Designing a minibinder against a Longimicrobium DUF3990 domain-containing protein

The target is a DUF3990 domain-containing protein from Longimicrobium.

Target sequence: MLFPPPPWTNGPIRLYHGTGLASATEILATGVVVSRGRPGTDFGPGFYTTTLERQAQTWAYEQADRDNAPAAVVALDLSREDLAGLATLSFVRGDFAAEDFWSFVVHCRLALDGGHARWGGNKLYDVVAGPVSSFWKQRLLIANVDQISFHSFAAQNILNAAPKEISWISNR

Starting binder, 64 residues: GYTSDLTIKDSDGNVLAKVRLEVDDDDSSYTSFSAKLKNKDGKEFEVKQELPFAPRNMEVRLIR

Backbone model:
Amino acid sequence: MLFPPPPWTNGPIRLYHGTGLASATEILATGVVVSRGRPGTDFGPGFYTTTLERQAQTWAYEQADRDNAPAAVVALDLSREDLAGLATLSFVRGDFAAEDFWSFVVHCRLALDGGHARWGGNKLYDVVAGPVSSFWKQRLLIANVDQISFHSFAAQNILNAAPKEISWISNR
Amino acid sequence: GYTSDLTIKDSDGNVLAKVRLEVDDDDSSYTSFSAKLKNKDGKEFEVKQELPFAPRNMEVRLIR
């Protein structure tokens, strides 16, 4: 029998989600619903976060432009212990060609059958982490940014247990 | 601290390596990993990544 791992002593990790102000307010009031994620995203429908608040502001402006409304960023303080329990796929830099990443992104953005469950033995990953595409059809990445997307009910429960705040709102 | 088990795969889904990281409880920022691997042609390369958290089990796919 394996003993349970010792508890984490690090503080939580802060992640940022950029959206419109109405959606940000709803997230604080009633929580995240990962199944309401838009299709046509790099890792498929889900709740997208980044470690960089400035990147989340960019996403917030994009959503606010679609909504014709103010932009907002939600900061979430996630337990490292809770995150450690989730099934995660991470794309990391290596010497190999990036064909697997772009095949993954193309499949997810085109909403092909099963989304990224195709890679996970017919089960979606709870979390996918990797770089952010700028022009996915041209296979172009944005330098020095990340995204961490959440896709399952298990991930949703952890997101909804986390302390949240609106950390930034665009000027009016 | 505890261990995080990584499974590193190539583009065909073949396992290249399994890496066990010691996660430092005192580090409040990121978990870093570094591994030297060989591709199917025997050429050595290095993978380095900083992660904002360390799942107990993680699948890693390589990109350029």

All the structures and outcomes here are computed predictions, and none comes from an experiment.

1. The binder bearing P55A/R56A is predicted to stick to the target less well than the parent sequence, meaning the best design so far. In this binder loop, P55 rests against target T88, while R56 contacts target P5 and A84, forms a salt bridge with E81 and hydrogen-bonds to A84 backbone to backbone. The mutant cannot be placed reliably on the target. Alanines give up both proline's rigidity and arginine's charge, and this step cannot separate the two.

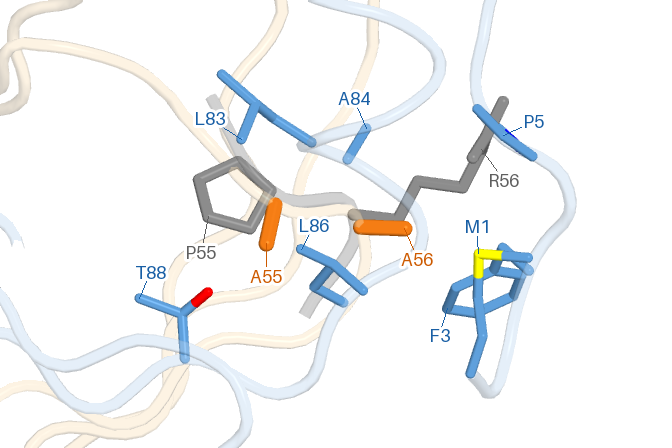
P55A/R56A near target P5, A84 and T88, with old side chains in gray, new ones in orange and target residues in blue. In every panel, a dashed line is a polar contact in that particular model; the text counts only contacts that most of the models share.

2. If E59K is made, binding is likely to be poorer. E59 sits in the binder's fifth strand, pairing its backbone with target T88 and S90. Its side chain lies against target L89 and Y125 and hydrogen-bonds to the latter. No dependable complex emerges with lysine, which could make the same backbone bonds but reverses the charge and cannot accept a hydrogen bond from tyrosine. That side-chain change is the probable cost.

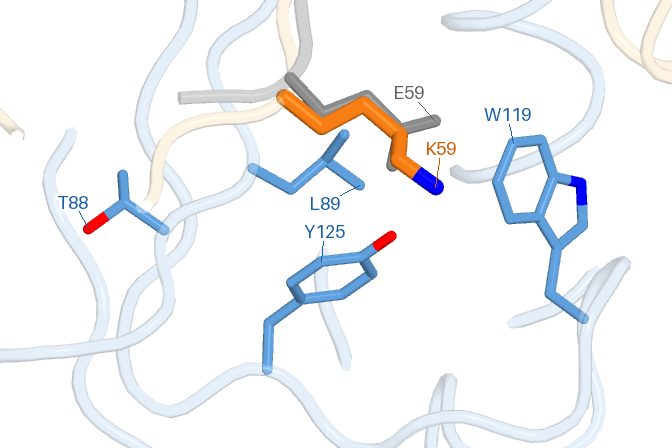
E59K beside target T88, L89, W119 and Y125.

3. If D10I/D24K/P55N/N57L is introduced, binding is expected to weaken. Binder D10 has no lasting target contact, D24 only grazes target N10, and N57 brushes target L86 and T88. P55, against target T88, has the firmest contact of these. Losing its ring may loosen the loop leading into the fifth strand, but the mutant's placement is uncertain and no single mutation can be blamed.

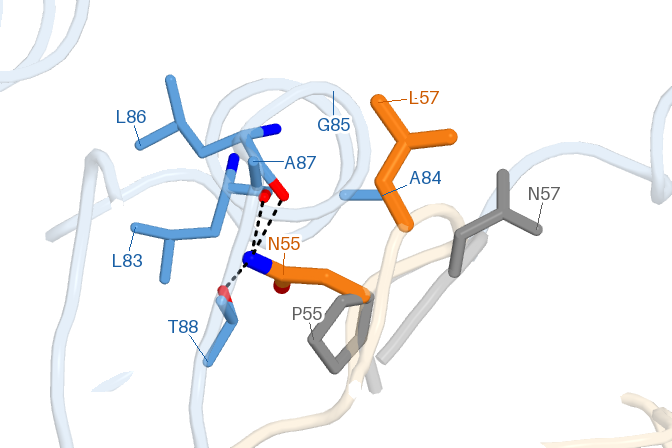
P55N/N57L near target A84, L86 and T88.

4. The predicted outcome of F33T/R56S is a loss of binding. F33, in the binder's third strand, gives target V92 a hydrophobic partner that threonine would only partly replace. Serine at 56 has neither the reach nor the charge for the salt bridge with target E81. Either could matter, and there is no trustworthy bound structure to inspect.

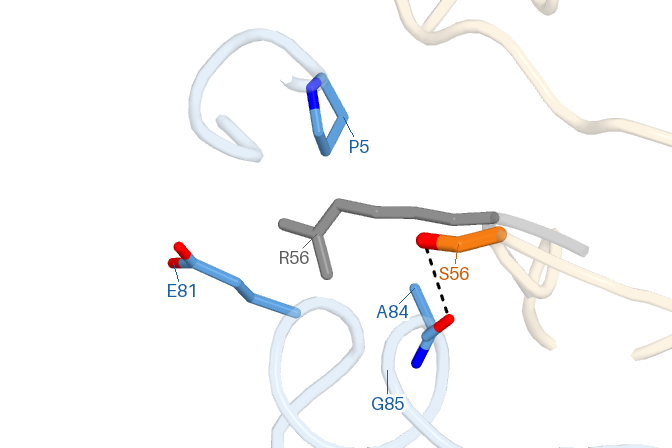
R56S beside target P5, E81 and A84.

5. The binder bearing F53G is predicted to hold the target less well than the parent sequence. From a binder loop, F53 presses its ring against target L83, T88 and I148, a largely hydrophobic patch. Glycine leaves no side chain to cover it and makes the loop more flexible, which may be why no clear binding position is found.

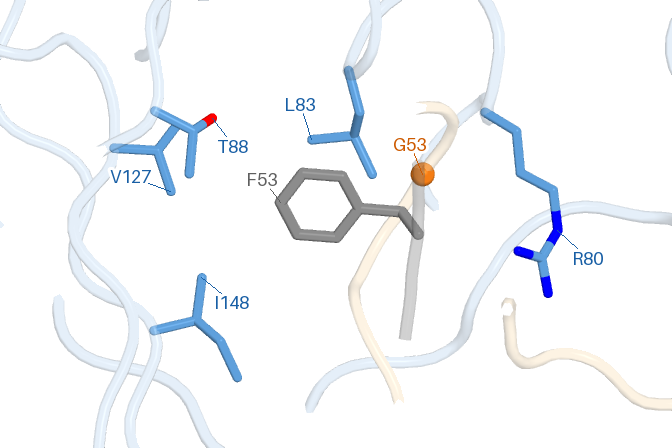
F53G among target L83, T88, V127 and I148.

6. If R56A is made alone, binding is likely to be poorer, and the complex is again unresolved. So the proline mutation is not needed to explain the loss in step 1. Alanine could still make the backbone bond to target A84, which suggests that arginine's side chain matters, through its packing, its pairing with target E81, or both.

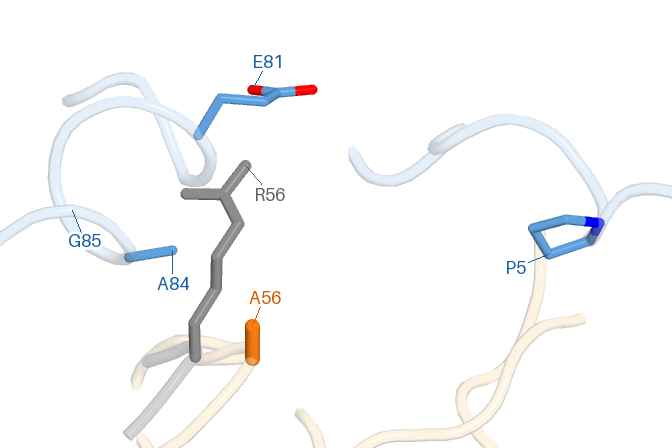
R56A next to target P5, E81 and A84.

7. If F53E is introduced, binding is expected to weaken. Glutamate would put a charge where the ring meets target L83 and I148, and no convincing arrangement results. Taken with glycine, this suggests the position needs hydrophobic bulk.

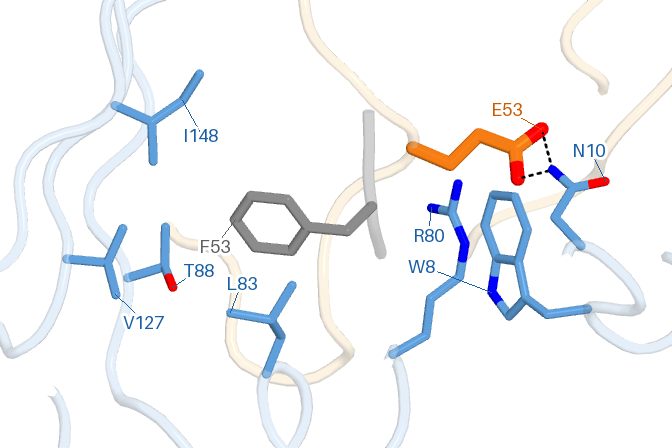
F53E near target R80, L83, T88 and I148.

8. The predicted outcome of D24A/D26T/P52L/I63V is a gain in binding. Binder loop residues 24 and 26 go from faint contacts to backbone hydrogen bonds with target N10. L52 keeps proline's backbone bond to target R80 and leans on T51 in place of I148. In the fifth strand, V63 keeps its backbone pairing with target V92 and G94 and its packing with F91, R93, F101 and P131, though not with V92. Binder Y30 loses its hydrogen bond to target T51, and R56 its contact with target P5. The credit cannot be divided here, and all four mutations enter the parent sequence.

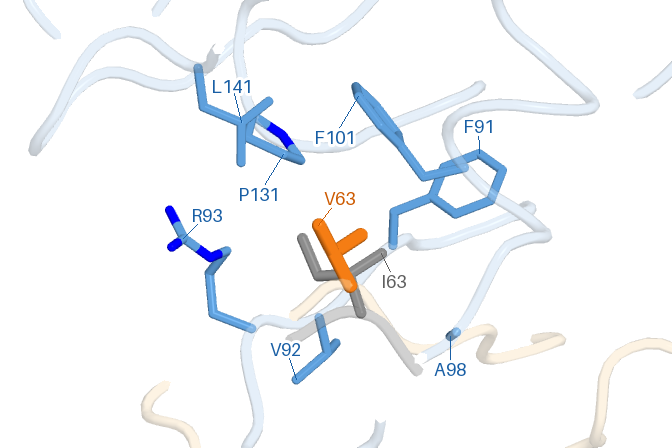
I63V among target F91, V92, R93, F101 and P131.

9. The binder bearing G13D is predicted to stick better than the parent sequence. Neither residue at this loop position keeps contact with the target, and elsewhere binder F33 loses its packing against target V92, so the contacts do not explain the gain. An effect on the binder's own loop or overall charge is possible. G13D is carried forward.

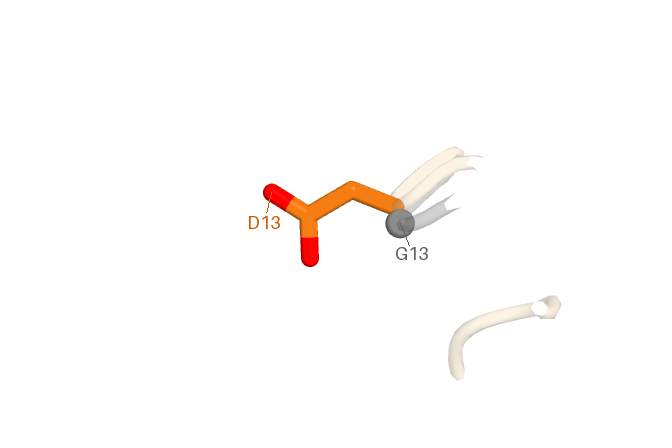
G13D, with no target residue close enough to be drawn.

10. If S29M/L52V is made, binding is likely to be comparable. Binder S29 only skims target W8, whereas M29 reaches target I13 and T51 and makes a backbone bond to R80. In the current parent, L52 contacts target T51 and I148 and bonds to R80, but the shorter valine keeps only T51. Binder D25 also gains a hydrogen bond to target T9, and F53 a contact with target V127. Gains and losses may cancel, and the parent sequence stays.

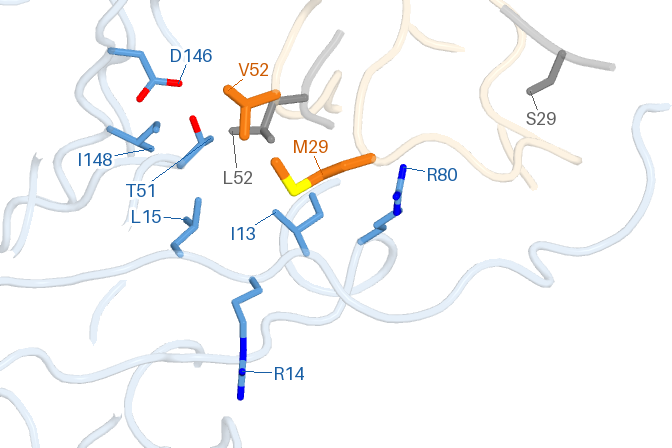
S29M/L52V around target I13, T51, R80 and I148.

11. If L52P is introduced, binding is expected to weaken. This isolates one mutation from step 8 by reversing it, and supports leucine here. Yet proline keeps the same contacts with target T51, I148 and R80, while binder Y2 and S28 gain contacts with target W8 and R80, respectively. The contacts don't account for the loss, though leucine may fill the space better or suit the loop's shape.

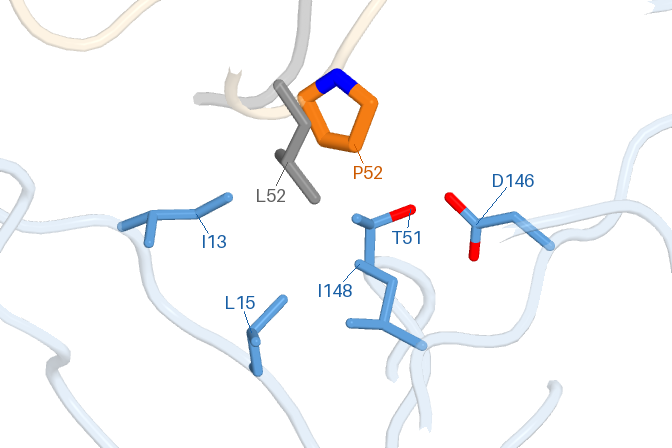
L52P beside target I13, T51 and I148.

12. The predicted outcome of L62M is a large loss of binding. Both side chains at this fifth-strand position lie against target F96, and the visible difference is that binder R64 loses its backbone hydrogen bond to target R93. That seems little for so large a drop. Perhaps branched leucine steadies the strand's end better than flexible methionine.

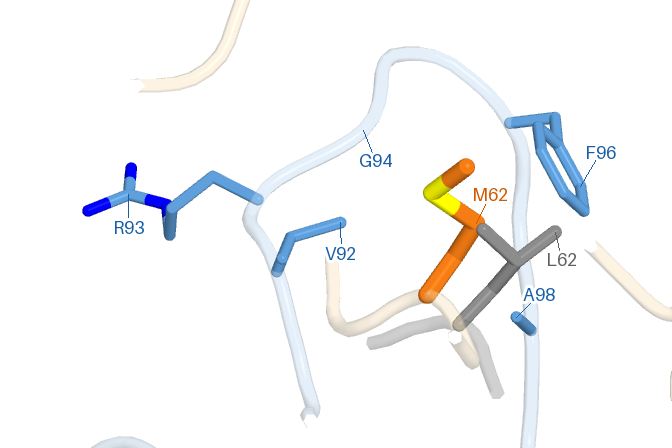
L62M near target R93, G94 and F96.

13. The binder bearing A24T is predicted to stick about as well as the parent sequence, which is retained. In the parent, this loop alanine just brushes target W8 and N10, and threonine is similarly loose against T9 and N10. The bond from binder R64 to target R93 disappears here too, so its loss alone is unlikely to explain step 12.

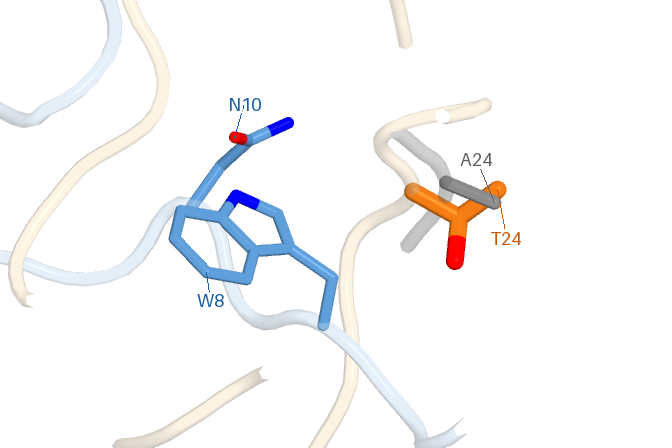
A24T next to target W8 and N10.

14. If T26V/L52M/L62W/R64W is made, binding is likely to be far poorer. Binder T26 is only marginally in touch with target W8, but L52 engages target T51, I148 and R80, L62 meets F96, and R64 bonds to R93. The mutant has no reliable bound position. Two tryptophans might crowd the binder's C-terminus, and replacing L62 was already costly alone, but the cause is not isolated.

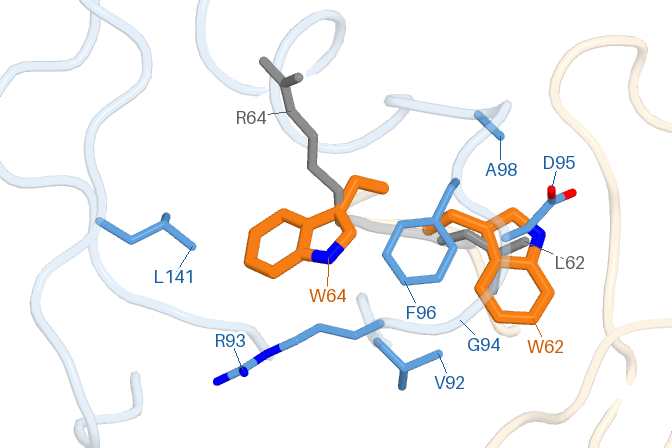
L62W/R64W near target R93, D95 and F96.

15. If Y2R/F33L/V63L/R64A is introduced, binding is expected to weaken. In the binder's first strand, R2 trades tyrosine's contact with target A84 for a salt bridge to E81. Position 33 stays at the fringe of target V92. L63 preserves the backbone pairing but swaps target F101 for F91, and A64 loses the bond to target R93. The new salt bridge does not rescue the set, perhaps because leucine suits a strand less well than valine does.

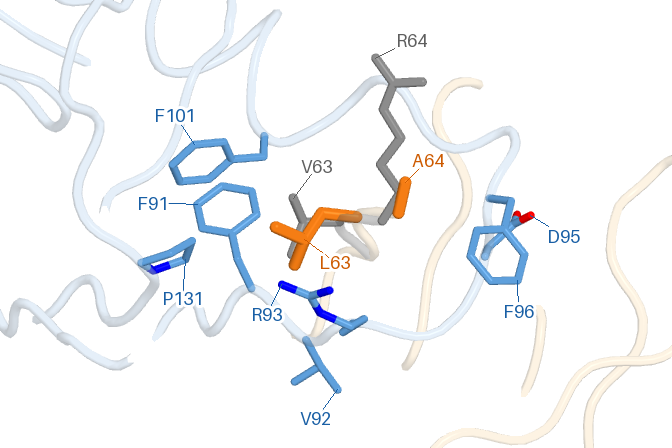
V63L/R64A among target F91, R93, F96 and F101.

16. The predicted outcome of A24D/Y30P/V47I/Q49D is a large loss of binding. Binder D24 gains a backbone bond to target N10, and P30 gives up tyrosine's slight contact with target W8. In the fourth strand, I47 still only skirts target V92 to G94, and D49 contacts V92 as glutamine did. These small shifts don't explain the drop. Proline might distort the loop, or a charge might sit badly against valine.

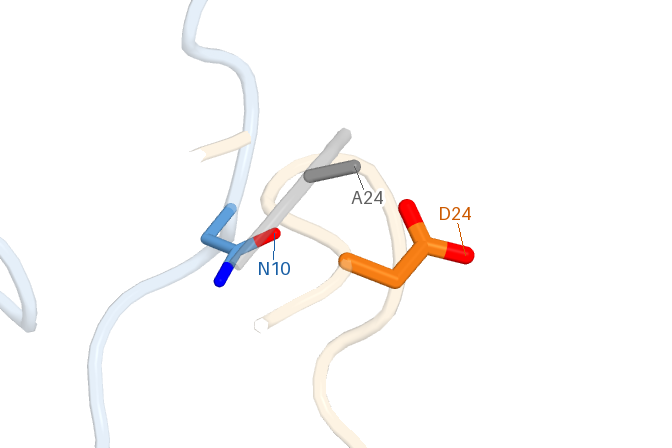
A24D beside target N10.

17. The binder bearing D25S/F53W is predicted to stick better than the parent sequence. Loop position 25 remains peripheral, near target W8. In the parent, F53 contacts target I13, R80, L83 and T88. W53 keeps R80 and L83, exchanges the others for V127 and I148, and hydrogen-bonds to the backbone of L83. A larger ring with an NH donor plausibly suits this patch, consistent with the glycine and glutamate results, although D25S may contribute. Both mutations are kept.

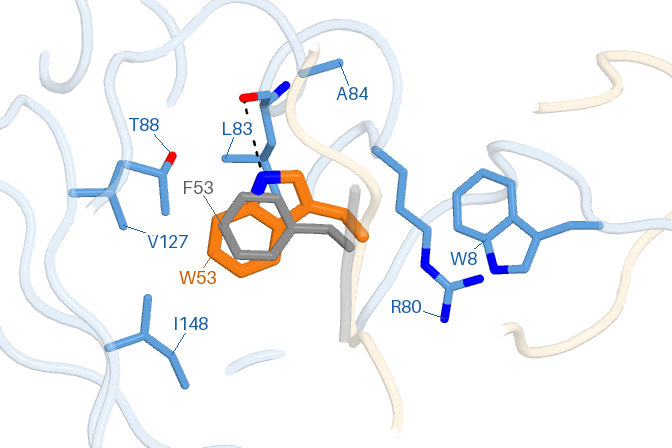
F53W among target R80, L83, V127 and I148.

The best design overall carries G13D/D24A/D25S/D26T/P52L/F53W/I63V. It is predicted to bind far better than the starting binder, and its interface is modelled with confidence.

Final binder: GYTSDLTIKDSDDNVLAKVRLEVASTDSSYTSFSAKLKNKDGKEFEVKQELLWAPRNMEVRLVR

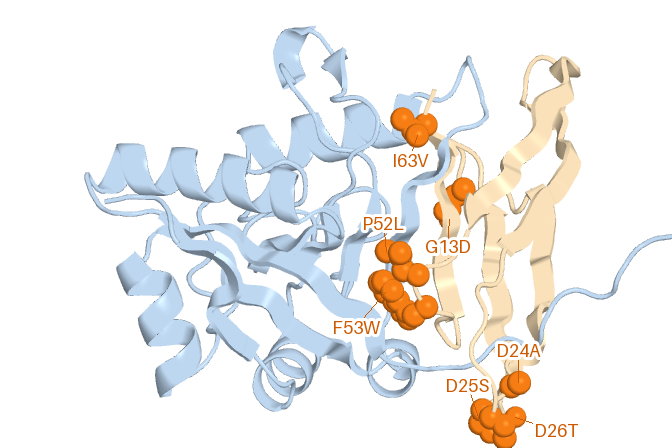
The whole final complex, with the target in pale blue, the binder in pale orange and side chains that differ from the start as orange spheres.

The predictions favor a binder that lays a strand along target T88 to G94, with backbone pairing from binder positions 59, 61 and 63. On that strand they favor glutamate at 59 for target Y125 and leucine at 62. Valine or isoleucine at 63 fits against target F91, F101 and P131. R61, with its salt bridge to target D100, is present throughout but never tested.

In the preceding binder loop, the predictions favor a large aromatic at 53 for target L83, V127 and I148, with tryptophan in the best design. They also favor leucine over proline at 52, beside target T51, and arginine at 56, against target A84, although its salt bridge is absent from the final model. P55 is worth keeping but is never changed alone. Away from the interface, aspartate is preferred to glycine at binder position 13, and the loosely held position 24 takes alanine or threonine.

The mutations to avoid, on these predictions, are removing or charging the ring at 53, shortening R56, putting lysine at 59 and replacing L62, even with methionine.